# Tuning a minibinder against a bacterial RidA family protein

The binder covers a patch of a bacterial RidA family protein made up of an exposed β-strand, the loop leading into it and a neighboring helix. The 80-residue minibinder pairs its third strand with that target strand and lays its own helix and loops alongside. All structures here are models, and every effect on binding is a prediction drawn from them.

Target sequence: MVGEGRVLFVAGQIGWEPDGSWKKLDLVGQFGQALDNVVQVVRAAGGGPEHLASLTIYVTDIEAYRRDHRAVGAVYRAIMGKHFPAMALVAVSALVEPRALVEIQGYALL

Starting binder: GEAEVVEVQLFDENGNLVATADLEKDVYVSSPIEEGKYTVKIIDENGNIREKEVDLSDLDADDDEDADFPPFALLLDQAQ

Each step makes substitutions in the binder and is compared with the current lead, the best design up to that point.

## Step 1: D60V

D60, in a binder loop, forms a salt bridge with target K82. With valine there, predicted affinity holds level and the starting design remains the lead. V60 rests against K82 instead, so at this stage the charge pair appears replaceable.

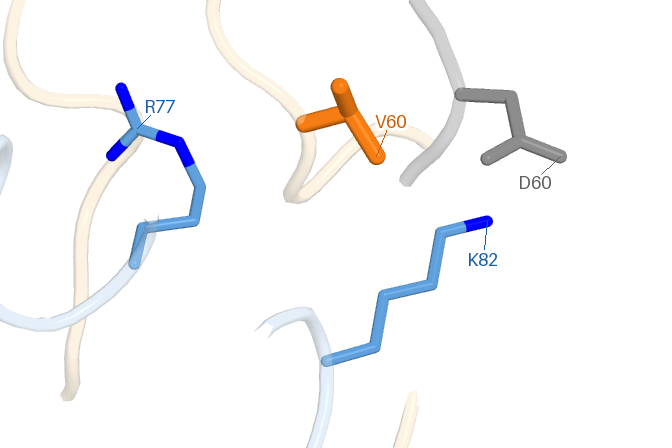
D60V near target R77 and K82, with the old binder laid onto the new pose; in close-ups the old side chain is gray, the new one orange and target residues blue. These views use one predicted model apiece and draw its polar contacts as dashes; the discussion ignores those that don't recur across predictions.

## Step 2: D26N and V29Q

Both sit on the binder's third strand, where D26 touches target I62 and pairs with R66, and V29 touches target A88. The calculation shows no preference, and neither substitution is kept. N26 retains the I62 contact and hydrogen bonds to R66, which may stand in for the salt bridge. Q29 only grazes target M87 and A88.

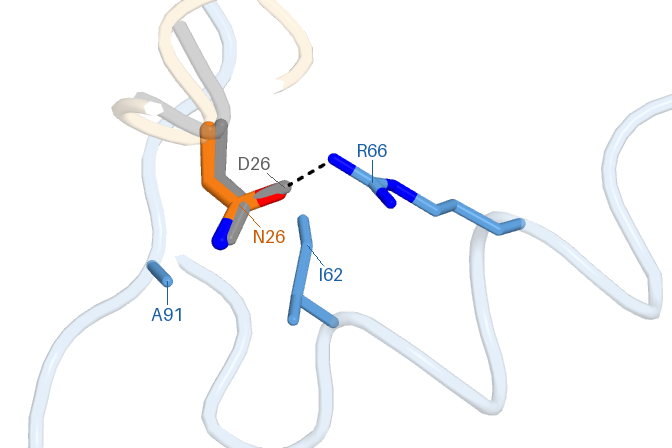
D26N with target I62, R66 and A91.

## Step 3: A73S

A73, in the binder's helix, lies against target H69. The serine variant is predicted to bind better and becomes the current lead. Its hydroxyl adds hydrogen bonding to H69, including the backbone. Serine probably suits this spot because it offers a polar partner with little extra bulk.

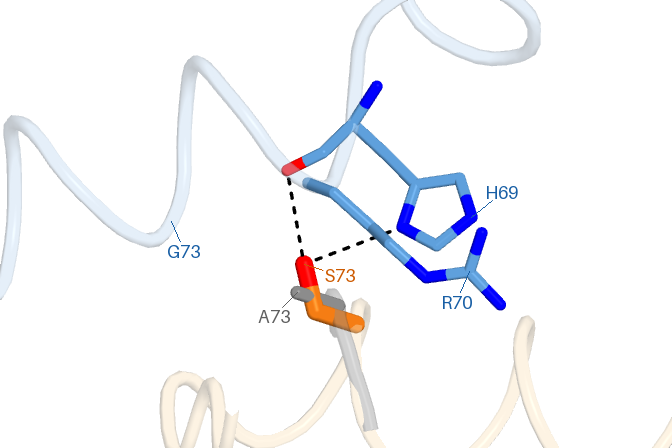
A73S with target H69, R70 and G73.

## Step 4: P32F and I33M

In the loop after the binder's third strand, P32 contacts target M1, P85 and A86, while I33 touches target F84 and shares a backbone hydrogen bond with it. Predicted affinity falls, so the pair is dropped. F32 trades A86 for target H83, and M33 keeps the backbone bond but loses the packing against F84. Either change could be responsible.

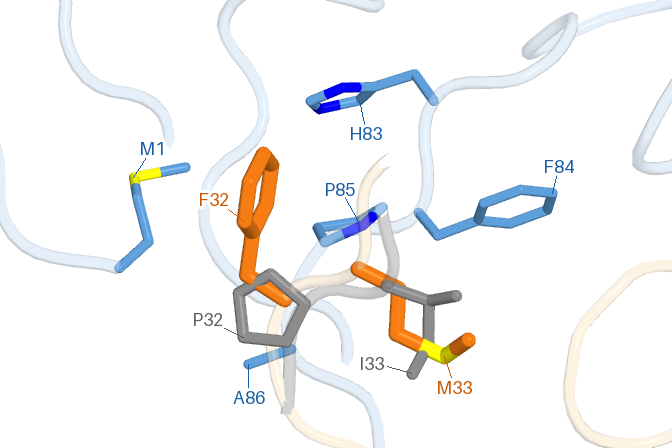
P32F and I33M with target M1, H83, F84, P85 and A86.

## Step 5: L23I and P71E

Loop residue L23 lies against target R66 and hydrogen bonds to it through the backbone. P71, at the start of the binder's helix, just brushes target M87. This pair is strongly disfavored by the calculation and is discarded. I23 keeps only the hydrogen bond, and E71 meets target F84. A charge beside that nonpolar ring, or losing proline's rigidity, may be costly, though L23I could contribute.

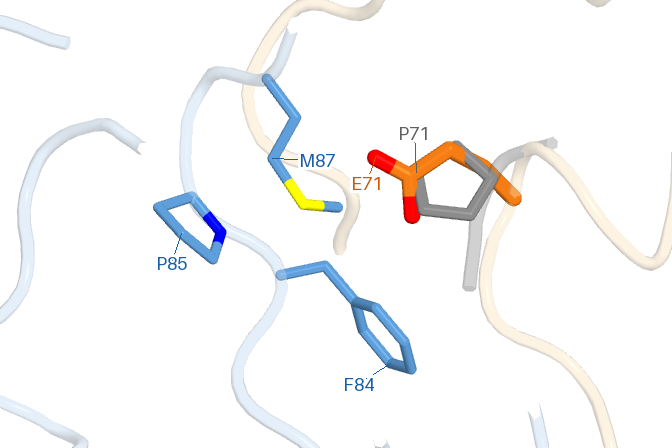
P71E with target F84, P85 and M87.

## Step 6: D68E and P70V

In the loop before the binder's helix, D68 touches target G73, hydrogen bonds to the A74 backbone and pairs with R77. P70 contacts target Y76 and F84. Predicted affinity is about the same, and the lead stands. E68 makes only glancing contacts, while V70 adds target G73 and R77, so a loss and a gain may cancel.

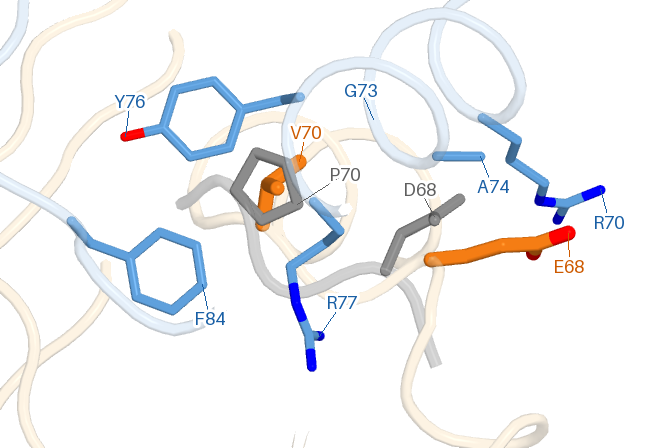
P70V and D68E with target R70, G73, A74, Y76, R77 and F84.

## Step 7: F72I

From the binder's helix, F72 covers target strand residues M87, A88 and L89. Isoleucine is expected to reduce affinity, so phenylalanine stays. I72 touches target Y65 and leaves the strand. The shorter, branched side chain probably cannot span the nonpolar surface that the ring covers.

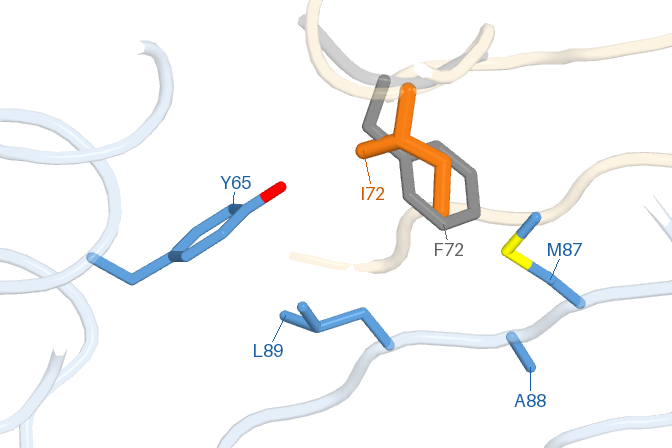
F72I with target Y65, M87, A88 and L89.

## Step 8: P32A and P70W

These binder loop prolines contact target M1, P85 and A86 (P32) and target Y76 and F84 (P70). Replacing both is expected to enhance affinity, and this design takes over as the current lead.

A32 keeps M1 and P85. W70 reaches into a largely hydrophobic pocket between the target's helix and sheet, lined by F31, I57, Y65, V72, G73, Y76, M87 and L89. Binder F69 also gains a backbone hydrogen bond to target R77. Burying the large indole ring is the likely benefit, although this step cannot separate it from P32A.

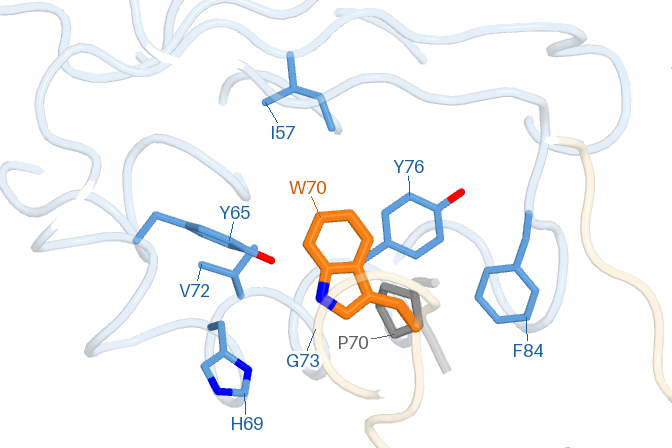
P70W with target I57, Y65, H69, V72, G73, Y76 and F84.

## Step 9: V29Y and W70V

Binder V29 touches target A88, and W70 occupies the pocket. The double variant is predicted to bind much worse and is not kept. Y29 still contacts only A88, while V70 reaches just target G73 and Y76. Backbone hydrogen bonds from binder A67 and F69 to target R77 disappear too. Emptying the pocket is a plausible cause, with the tyrosine's share unknown.

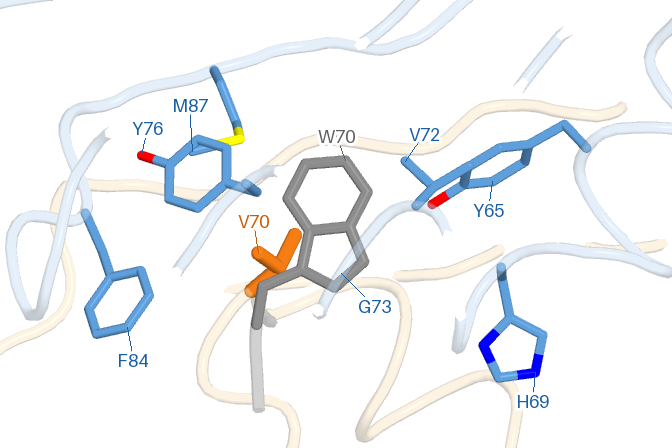
W70V with target Y65, H69, V72, G73, Y76, F84 and M87.

## Step 10: D26I and W70V

Here the pocket tryptophan is replaced along with D26, which touches target I62 and pairs with R66 but also lies near the like-charged target E63. Predicted affinity drops sharply, leaving the lead unchanged. I26 keeps only I62, and V70 touches only target F84. Both valine variants vacate the pocket, which suggests a shared cause, though the lost salt bridge may add to it.

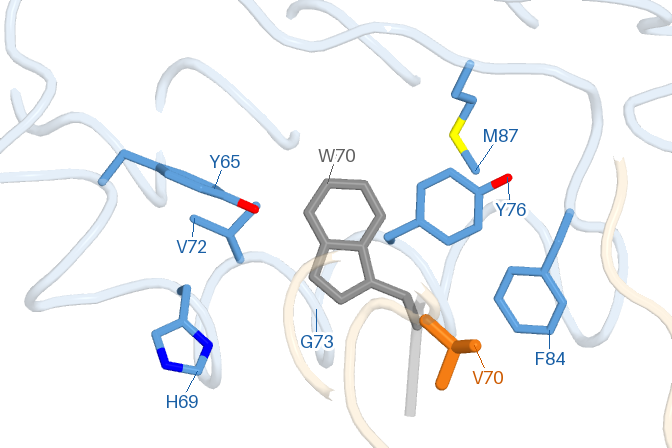
W70V with target Y65, H69, V72, G73, Y76, F84 and M87.

## Step 11: D68A

In the current lead, binder D68 simply rests against target A74. The calculation is indifferent to alanine, and aspartate is retained. A68 makes the same contact, suggesting that the carboxylate contributes little in this pose.

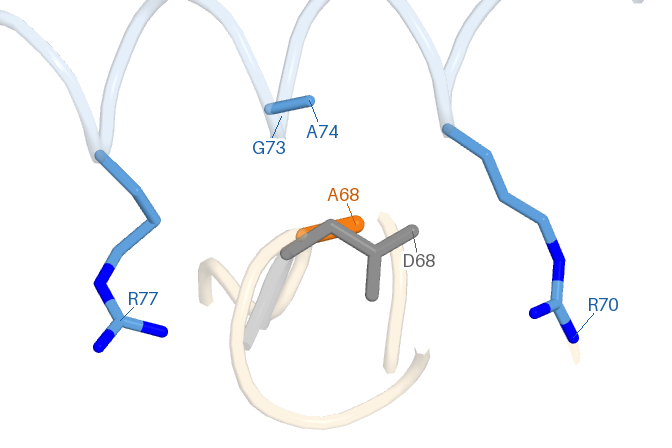
D68A with target R70, G73, A74 and R77.

## Step 12: W70M

This time the binder's pocket-filling W70 is changed alone. Methionine is expected to reduce affinity greatly, so tryptophan stays. M70 reaches target F31 and Y76 but misses the remaining walls. The binder also loses the F69 bond to target R77 and the D60 pairing with target K82. This isolates position 70: hydrophobicity alone seems insufficient without the indole's size and flat shape.

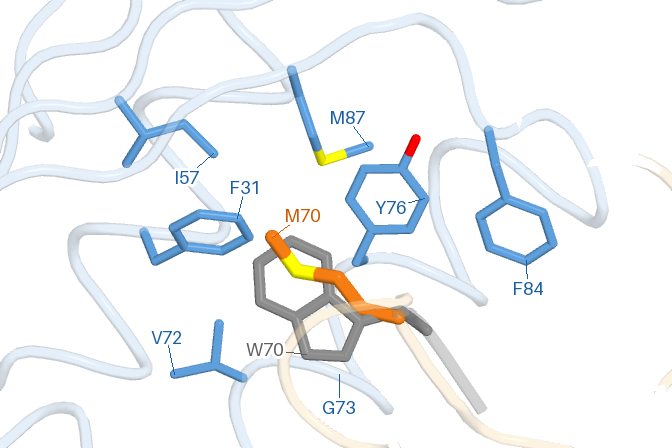
W70M with target F31, I57, V72, G73, Y76, F84 and M87.

## Step 13: Y28Q and I33F

Binder Y28 touches target L89 and pairs with its backbone, while I33 now makes only its backbone bond to target F84. Predicted affinity hardly moves, and the lead is unchanged. Both backbone bonds survive. Q28 exchanges the L89 packing for a hydrogen bond to target Y65, and F33 lies against F84. The substitutions may offset each other, or both may matter little.

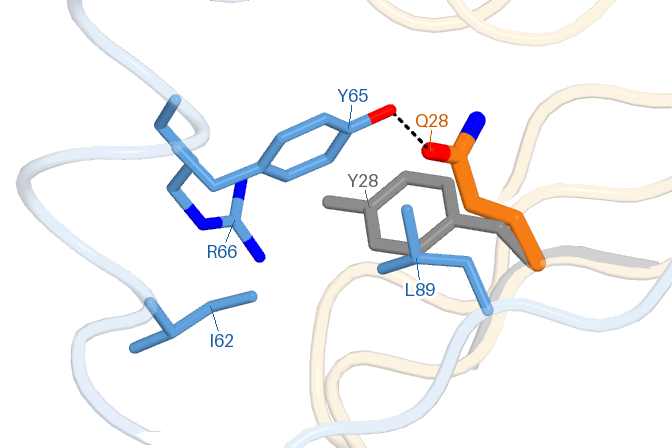
Y28Q with target I62, Y65, R66 and L89.

## Step 14: I33F and L74F

Binder I33 has its backbone bond to target F84, and helix residue L74 has no consistent target contact. Predicted affinity rises, making this the current lead. F33 adds aromatic packing against F84, and binder F72 gains a backbone hydrogen bond to target Y65. F74 stays clear of the target, so any effect from it is probably indirect. The F84 contact is an appealing explanation, but it also appears in step 13 without a net gain, so neither substitution can take sole credit.

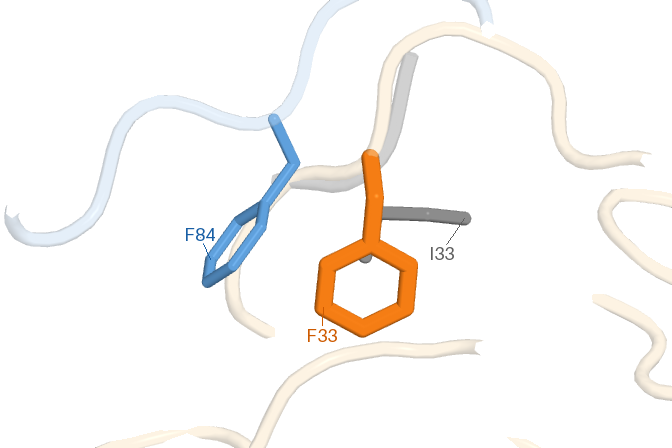
I33F with target F84.

## Step 15: V29F and D60T

Binder V29 touches target A88, and D60 now forms salt bridges with target R77 and K82. The calculation strongly disfavors the pair, and it is dropped. F29 finds no partner beyond A88. T60 keeps contact with K82 but loses both salt bridges, and W70 pulls away from target F31 and I57. Extra bulk at 29 or lost charge at 60 may unseat the tryptophan.

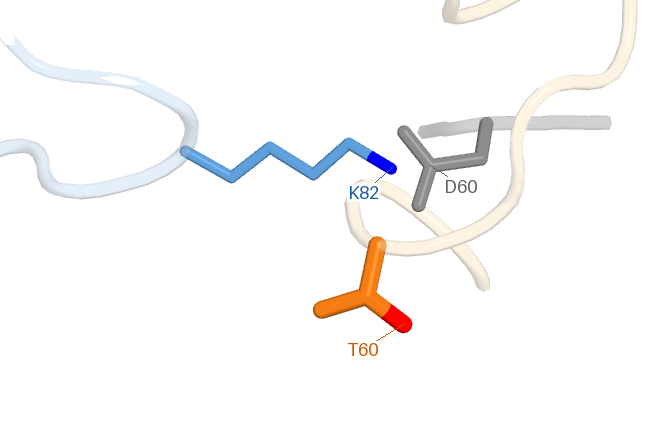
D60T with target K82, the old binder laid onto the new pose.

## Step 16: D26F and F69Y

Binder D26 contacts target I62 and pairs with R66, while loop residue F69 touches target F84 and bonds to R77 through its backbone. The variant is predicted to bind worse and is set aside. Y69 keeps the same contacts. F26 spreads over target V59, I62, Y65, L89, V90 and A91 but gives up R66, and binder E35 loses target K82. The lost salt bridges may outweigh the added packing, though the tyrosine's effect is not separable.

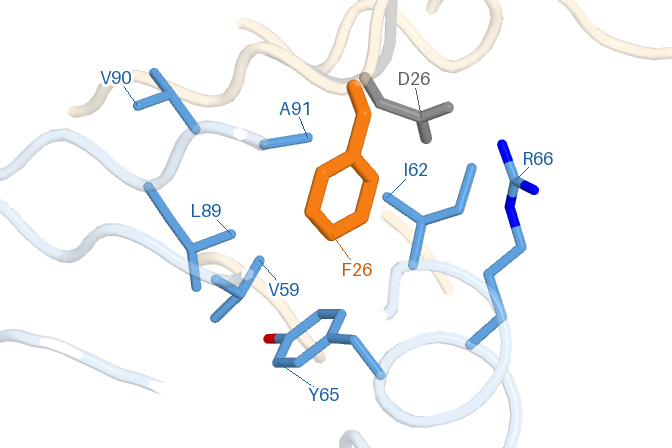
D26F with target V59, I62, Y65, R66, L89, V90 and A91.

## Step 17: D26R and E35M

Both binder acids form salt bridges, D26 with target R66 and loop residue E35 with target K82. Predicted affinity falls, so both acids stay. R26 touches target I62 and A91, and M35 moves to target F84. Removing two charge pairs and placing a positive charge near R66 probably suits this basic surface poorly.

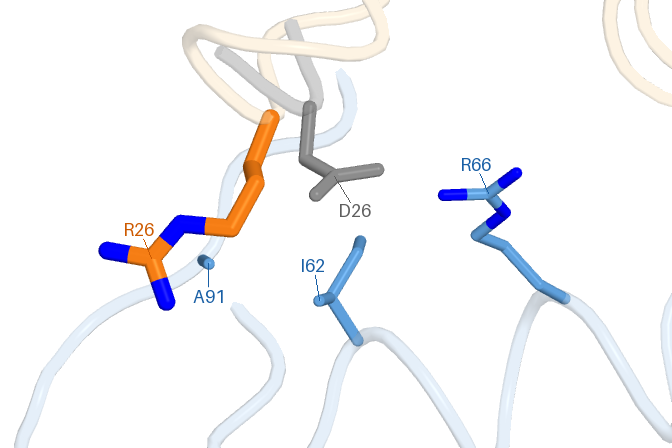
D26R with target I62, R66 and A91.

## Step 18: V29L and D60R

Binder V29 sits against target A88, and D60 pairs with target R77 and K82. The substitutions are disfavored by the calculation and are not carried forward. L29 keeps A88, R60 makes no lasting contact, and W70 loses target F31 and Y65. Charge repulsion is plausible, but as in step 15, a larger residue at 29 clouds the interpretation.

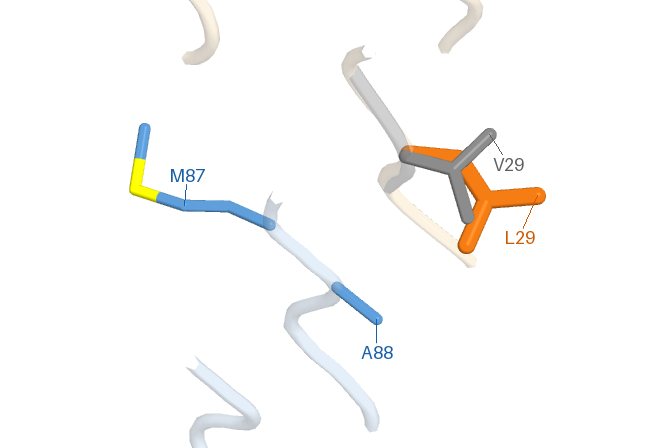
V29L with target M87 and A88.

## Step 19: F33D and S73G

Binder F33 lies against target F84 and bonds to its backbone, while S73 touches and hydrogen bonds to target H69. This variant is predicted to bind far worse, and the lead stands. D33 and G73 only skim the target, and binder A32 loses target M1 and P85. Aspartate is a poor match for an aromatic partner, and glycine removes the hydroxyl and may loosen the helix. Both could contribute.

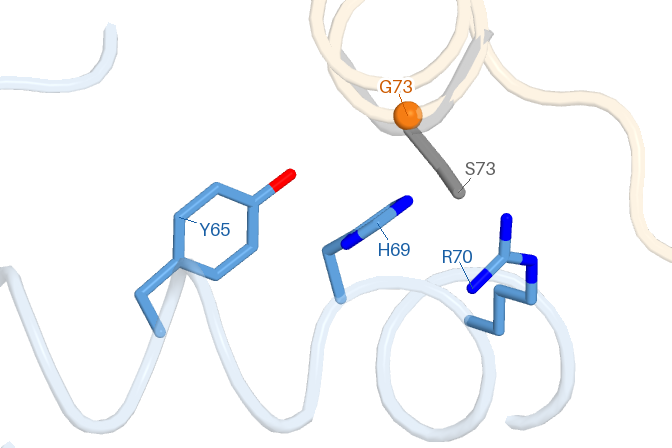
S73G with target Y65, H69 and R70.

## What this target wants from a binder

The best design overall comes from step 14 and carries P32A, I33F, P70W, A73S and L74F. It is predicted to bind far better than the start, with a confidently modeled interface.

Final binder: GEAEVVEVQLFDENGNLVATADLEKDVYVSSAFEEGKYTVKIIDENGNIREKEVDLSDLDADDDEDADFWPFSFLLDQAQ

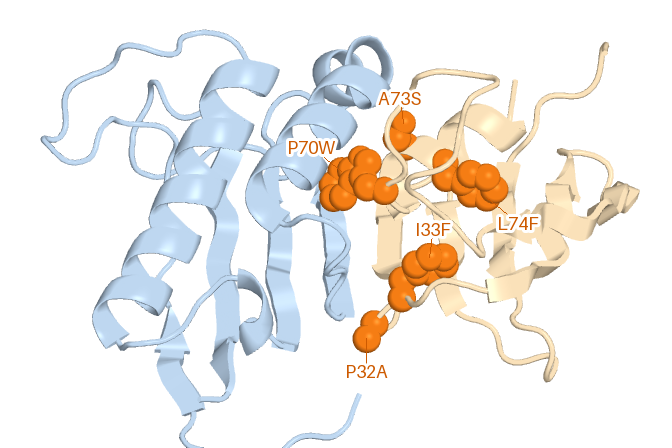
The final complex, with the target pale blue, the binder pale orange and side chains that differ from the start as orange spheres.

The predictions most clearly favor tryptophan at binder position 70, filling the pocket between the target's helix and sheet. They also favor phenylalanine at 72 over target M87 to L89, and serine at 73 to hydrogen bond with target H69. Backbone bonds from binder residues 28, 30 and 33 to target L89, M87 and F84 align the chains. Alanine at 32 and phenylalanine at 33 and 74 are supported only in combination.

Around this core, the favored design sets binder acids D26, E35, D60 and D77 against target R66, K82, R77 and R70. That evidence is softer: N26 and V60 are tolerated early on, and later losses always involve a second substitution. The side chain at 68 appears to matter little.

The calculations argue against replacing W70 with something smaller or F72 with isoleucine. With less certainty, they also discourage arginine at 26 or 60, acids at 33 or 71 beside target F84, and larger hydrophobic residues at 29.